# Designing a minibinder for a spider CCHC-type domain-containing protein

The target, a CCHC-type domain-containing protein from Araneus ventricosus: MLELREKITEELKSQGVIHVRRITIRRDGQLLNTKHLILTFDSNKLPEHIKAGYMRLSVRTYIPNPLRCFKCQRFGHSKTSCRGTLTCARCAEVGHESTDCTRTEKCVNCKGEHTSFSRNCFAWKQEKEIITTKIKKQISYQEARKLVKSQTPTPGNSYVSVAKKSISAPSADRNKDLYCFYF

The starting binder, 70 residues long: SREEMEKFMKEMQEYMQNMLNMARKEYKRKGKSEEDFYEFVFDAIQEMKRNIEEFGGNFIDYDFEFEIKN

In silico complex, binder last:
Amino acid sequence: MLELREKITEELKSQGVIHVRRITIRRDGQLLNTKHLILTFDSNKLPEHIKAGYMRLSVRTYIPNPLRCFKCQRFGHSKTSCRGTLTCARCAEVGHESTDCTRTEKCVNCKGEHTSFSRNCFAWKQEKEIITTKIKKQISYQEARKLVKSQTPTPGNSYVSVAKKSISAPSADRNKDLYCFYF
Amino acid sequence: SREEMEKFMKEMQEYMQNMLNMARKEYKRKGKSEEDFYEFVFDAIQEMKRNIEEFGGNFIDYDFEFEIKN
């Protein structure tokens, strides 16, 4: 493992990778490594594949998951910029953290009986689709939101917008947001 | 400031630790696989990365270790 990892790290650097990280999890006193690697590239021009030892790993554009505020649990901002109220991620009650909360699960975003960090959440999946649409079509968040919400048809409602390809103002100034996942 | 960043990182680590433990309990109760849980952990780390970067930090500069109860 150590020897292979060092050789792989040098090989990855020659392909434009500036950082490699494996996430470390401890369970019952044992150190476990996940199978996923987080690769940071020196640019957002990604090869379709990279080589790591015997393996040829597919590289794909990273589409970020919805940003959920760790204070109020709503999407679209971080704790640092939150103007909301401390809200429990487990039960959606205001005024306490989820640590040791045993109340019935309730999602802040969809009001369903699950935690606010659940991936089975309709609101989470919808937000993910909005972000995916925004990135793939290079349009504004609001335009992407309209597109995604119009896919839940109301009788007599037709979606007739011509999405203009816009030159996205690239957050590409921060080329470190692109990742390759190993599977 | 460095003091603010250290406090932020401590709070982030504690929040993540608690969330991962709650998710582990849920995944076990619902009979989900360990692979499904590790996908959740990976997604949660992506959220952590963005919070660090919005605070002004660089995710690469920090190492994390989480303890997951069985």

The binder's first helix lies against target F70 and F117. Its second helix runs past target I23, I25, H36, Y62 and N65, and a loop and short strand follow target H19, R21 and R26. The site mixes hydrophobic patches with many positive charges.

All structures and outcomes here are computed, and none is measured. Each candidate mutates the template, the best design so far. Mutation positions always refer to the binder.

## Candidate 1

What follows from Y to R at position 15 and E to M at position 53?

Result: Computed binding goes down sharply. In the first helix, binder Y15 hydrogen-bonds to target R68 and Q73 and rests on F70, while binder E53 has no lasting contact. Arginine might be repelled by target R68, but the mutant cannot be placed reliably, so the cause is uncertain.

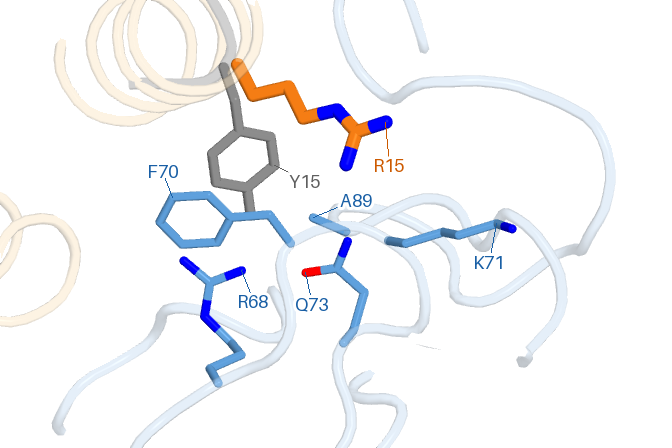
Y to R at position 15, with the old side chain gray, the new one orange, and target residues including R68, F70 and Q73 blue. Here and below, any dashes link polar atoms that lie close in one sampled model; the text counts only contacts that most of the models share.

## Candidate 2

How does Y to F at position 15 fare with D to P at position 61?

Result: The pair is disfavored by the calculation. Phenylalanine lacks tyrosine's hydrogen-bonding hydroxyl, and proline restricts the loop at a position with no stable target contact. Without a trustworthy model of the complex, neither can be singled out.

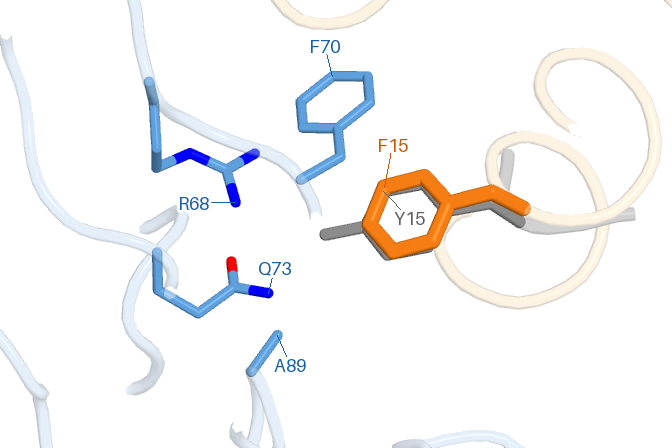
Y to F at position 15, beside target R68, F70 and Q73.

## Candidate 3

What about Q to K at position 46 and I to D at position 68?

Result: They are predicted to impair binding greatly. Binder Q46 hydrogen-bonds to target Y62, while binder I68 touches target I25 and pairs backbones with R26. The mutant's placement is uncertain, but both new charges may be costly to bury, and aspartate generally suits strands poorly.

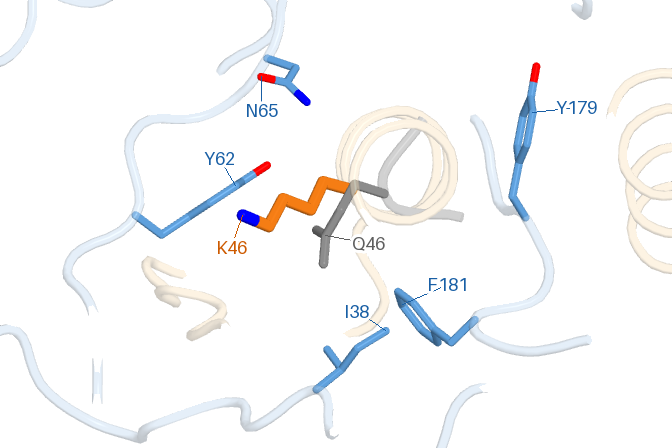
Q to K at position 46, near target I38, Y62 and N65.

## Candidate 4

What do E to D at position 26 and F to Y at position 59 do?

Result: This candidate underperforms in silico. Position 26 keeps a negative charge near target E105. In the loop, tyrosine leans on target I38, giving up phenylalanine's packing and backbone hydrogen bond with R21. Hydrogen bonds to target S98 and N65 are lost elsewhere, which may add to the cost.

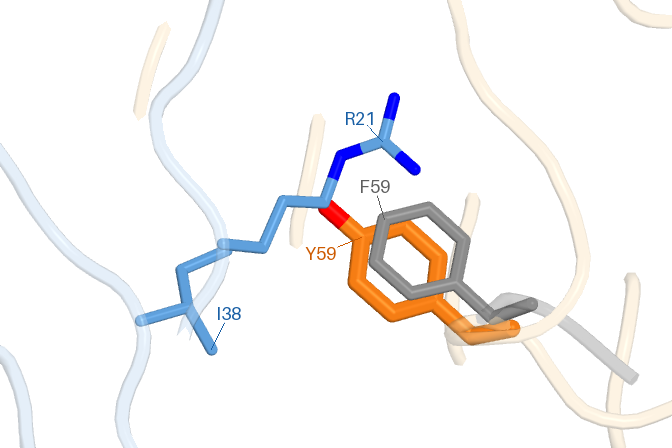
F to Y at position 59, with target R21 and I38.

## Candidate 5

How do Y to V at position 15 and N to G at position 70 compare with the template?

Result: Computed binding is essentially unchanged, and the template stays. Valine still touches target F70 but loses the hydrogen bonds to R68 and Q73. The terminal glycine bonds to target D28 through its backbone, as binder I68 now does. Tyrosine's hydrogen bonds may be dispensable, or the added strand pairing may compensate.

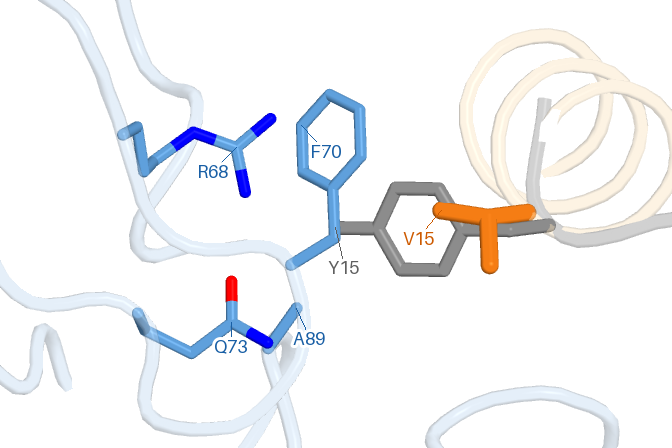
Y to V at position 15, near target R68, F70 and Q73.

## Candidate 6

What happens with E to D at position 39 and I to N at position 60?

Result: Computed binding goes up, and this becomes the template. In the loop, asparagine stays against target H19 and replaces packing on T40 with a hydrogen bond, plausibly a better match for threonine's hydroxyl. The shorter acid at 39 loses its hydrogen bond to target H36, while binder Y38 and N70 gain bonds to target R27. Neither mutation can be credited alone.

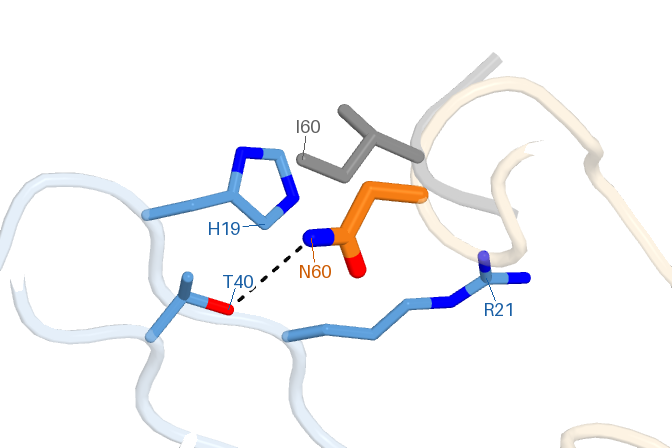
I to N at position 60, with target H19, R21 and T40.

## Candidate 7

What is the effect of E to I at position 65 and E to L at position 67?

Result: The calculation strongly disfavors them. Both glutamates lie against target R26, and the one at 65 forms a salt bridge with it. Leucine keeps its contact, but isoleucine moves to target L31. Removing two acids beside an arginine probably hurts, and binder N60 also loses its bond to target T40.

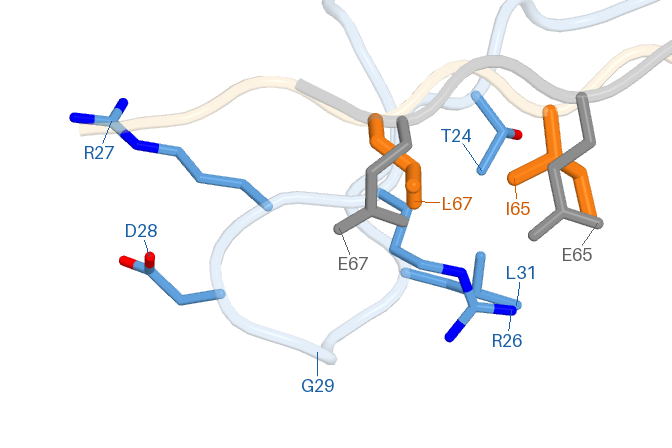
E to I at position 65 and E to L at position 67, around target R26 and L31.

## Candidate 8

How does Y to R at position 15 fare alongside N to E at position 60?

Result: The candidate underperforms badly in silico. It replaces the tyrosine facing target R68, F70 and Q73 and the asparagine bonded to target T40. No dependable arrangement emerges, so new contacts cannot explain the drop.

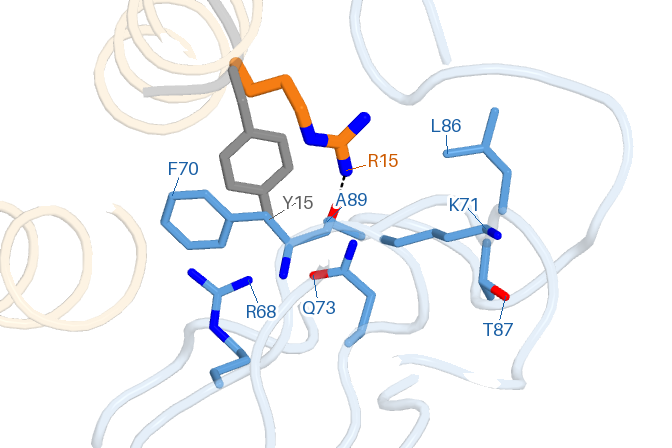
Y to R at position 15, among target R68, F70, K71 and Q73.

## Candidate 9

What comes of K to M at position 49 with N to E at position 60?

Result: Computed binding falls steeply. In the second helix, position 49 trades a hydrogen bond to target Y62 for packing against I38. Glutamate at 60 still touches target H19 and bonds to T40, so those contacts alone do not ensure a good outcome. The added negative charge may matter, as may links lost elsewhere to target K35 and R27.

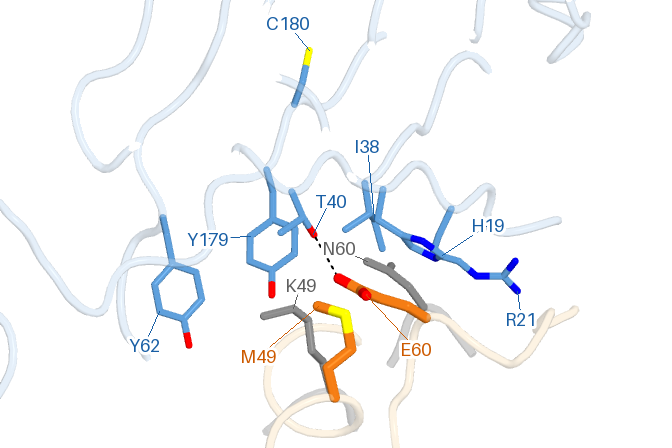
N to E at position 60 and K to M at position 49, with target H19, I38, T40 and Y62.

## Candidate 10

What about D to E at position 39 and N to A at position 60?

Result: The pair is predicted to impair binding severely. Glutamate recovers its hydrogen bond to target H36, while alanine touches H19 but has no side-chain group to bond with T40. This hints that asparagine contributes to the gain in candidate 6, although both positions again change together.

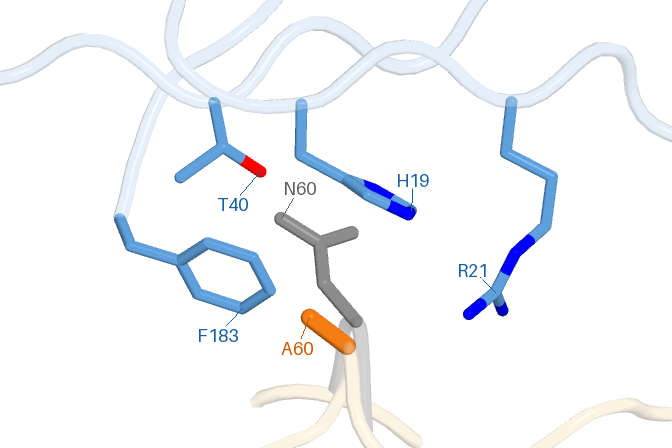
N to A at position 60, beside target H19, R21 and T40.

## Candidate 11

Where do Y to E at position 38 and R to Q at position 50 lead?

Result: They are favored by the calculation, and both enter the template. Position 38 leaves target I25 and R27 for T34, and binder V41 settles against target I25. Glutamine keeps arginine's hydrogen bond to the backbone of target N65, with less packing. Both second-helix mutations make the binder more negative, which may suit this basic site.

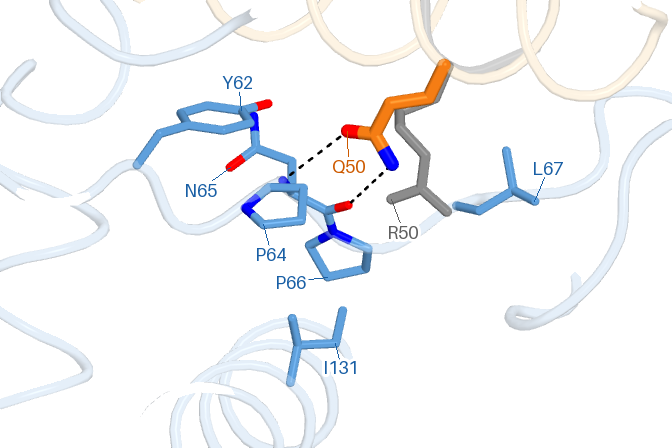
R to Q at position 50, near target P64, N65 and L67.

## Candidate 12

What do F to G at position 42 and F to W at position 64 do?

Result: Computed binding goes far down. Binder F42 rests on target H36, which glycine only grazes, and either ring at 64 merely brushes target R21. Glycine is the likelier cause, since it removes packing and tends to loosen helices.

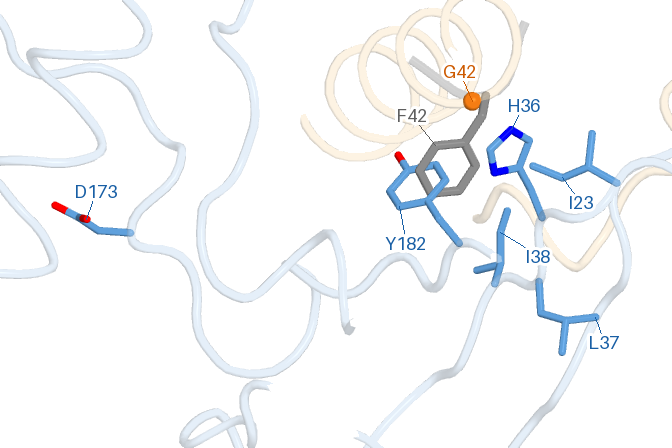
F to G at position 42, with target I23, H36 and I38.

## Candidate 13

How do R to W at position 24 and Q to M at position 46 fare?

Result: This candidate outperforms the template in silico and replaces it. Binder R24 puts a positive charge near target R27, whereas tryptophan lies against that arginine. Binder Q46 by now hardly reaches target Y62, whereas methionine nestles against I38 and Y62. Relieved repulsion and added hydrophobic contact could both contribute.

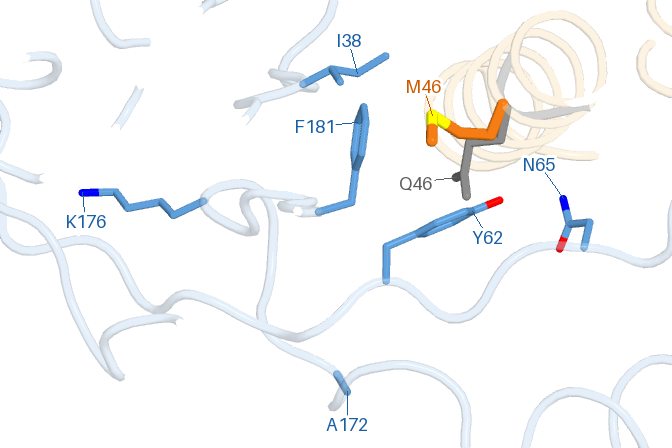
Q to M at position 46, beside target I38, Y62 and N65.

## Candidate 14

What follows from N to T at position 60 and F to E at position 66?

Result: They are heavily disfavored by the calculation. In this template, binder N60 hydrogen-bonds to target H19 and T40, and threonine scarcely meets either. Position 66 keeps its backbone pairing with target R26. Salt bridges to target K79 and R68 also vanish, suggesting a wider disturbance.

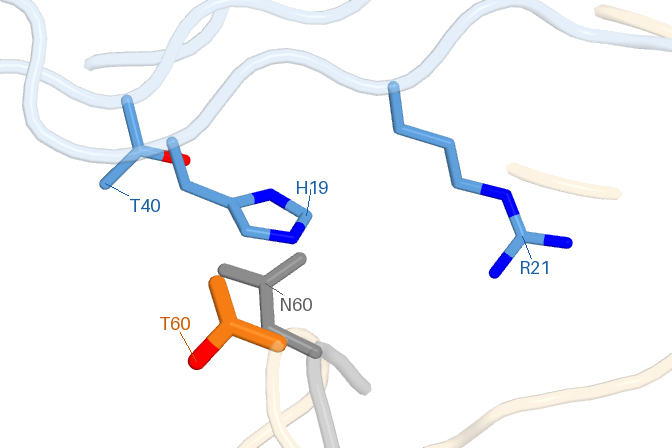
N to T at position 60, with target H19, R21 and T40.

## Candidate 15

What happens with F to L at position 42 and Y to R at position 62?

Result: Computed binding drops sharply. Leucine keeps the contact with target H36 and adds I23 and I38, while position 62 retains its backbone bond to target R21. These contacts do not explain the decline, though an arginine near target R21 may be unfavorable.

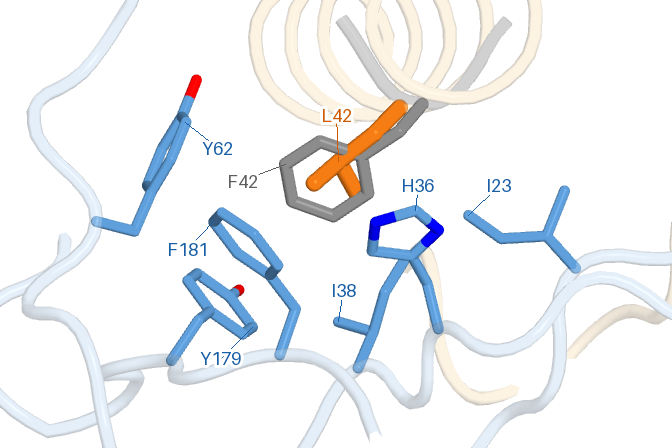
F to L at position 42, among target I23, H36 and I38.

## Candidate 16

What is the effect of F to I at position 8 and E to G at position 38?

Result: The candidate underperforms by a wide margin in silico. Either side chain at 8 touches target T80. Glycine loses the contact with target T34 and may destabilize the second helix. Packing against target I25 and R26 also thins elsewhere.

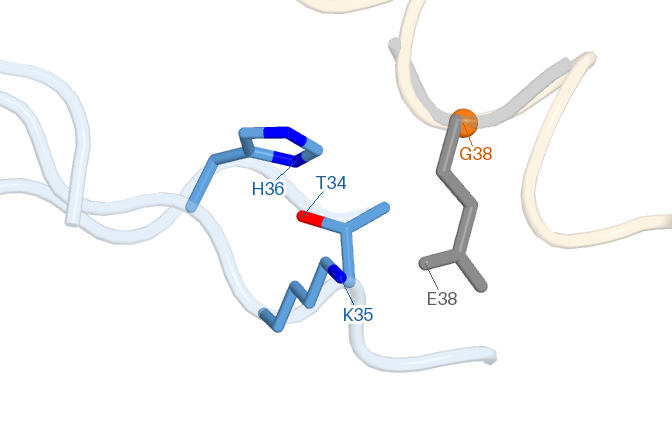
E to G at position 38, near target T34, K35 and H36.

## Candidate 17

What comes of E to Y at position 26 and D to S at position 39?

Result: They are predicted to impair binding. Tyrosine removes a like charge near target E105 but only skims N120. Binder D39 hydrogen-bonds to target H36 in this template, and serine hardly reaches it. Losing that bond and charge may outweigh any relief at 26.

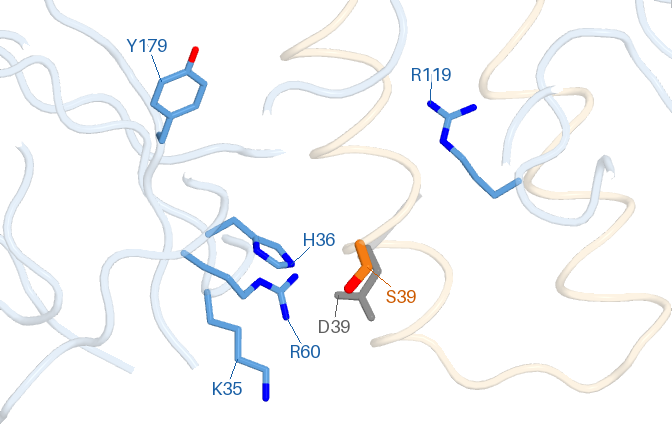
D to S at position 39, with target K35, H36 and R119.

## The final design

Candidate 13 is the best overall, with computed binding far above the start. It carries the mutations from candidates 6, 11 and 13, giving binder W24, E38, D39, M46, Q50 and N60.

Its sequence: SREEMEKFMKEMQEYMQNMLNMAWKEYKRKGKSEEDFEDFVFDAIMEMKQNIEEFGGNFNDYDFEFEIKN

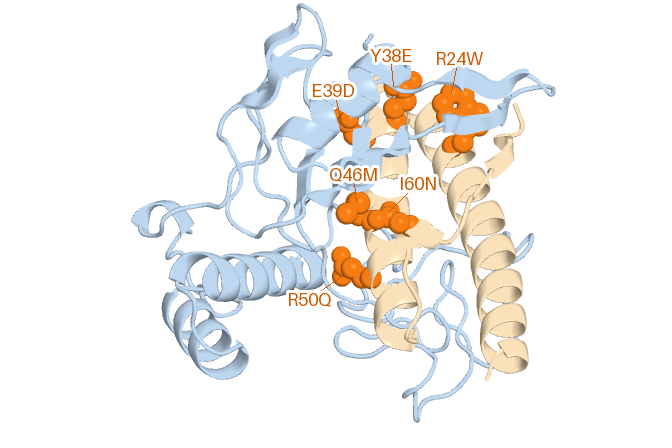
The final complex, with the target pale blue, the binder pale orange and side chains that differ from the start as orange spheres.

## What this target wants from a binder

Because the mutations come in pairs, preferences at single positions are inferences. The predictions favor hydrophobic helix faces: binder M12, Y15 and M16 on target F70, binder M19, M22 and F40 on target F117, and binder F42 on target H36. They also favor methionine at 46 against target I38 and Y62, and tryptophan at 24 against target R27. Valine appears tolerable at 15.

Among polar residues, the predictions favor asparagine at 60 for target H19 and T40, glutamine at 50 for the backbone of target N65, and acids at 38, 39 and 65, facing target T34, H36 and R26 respectively. Positions 66 and 68 hold the strand against target R26 through their backbones.

The calculations disfavor designs with new positive charges at 15, 46 or 62, glycine at 38 or 42, aspartate at 68, or glutamate, alanine or threonine at 60. They also weigh against removing the acids beside target R26.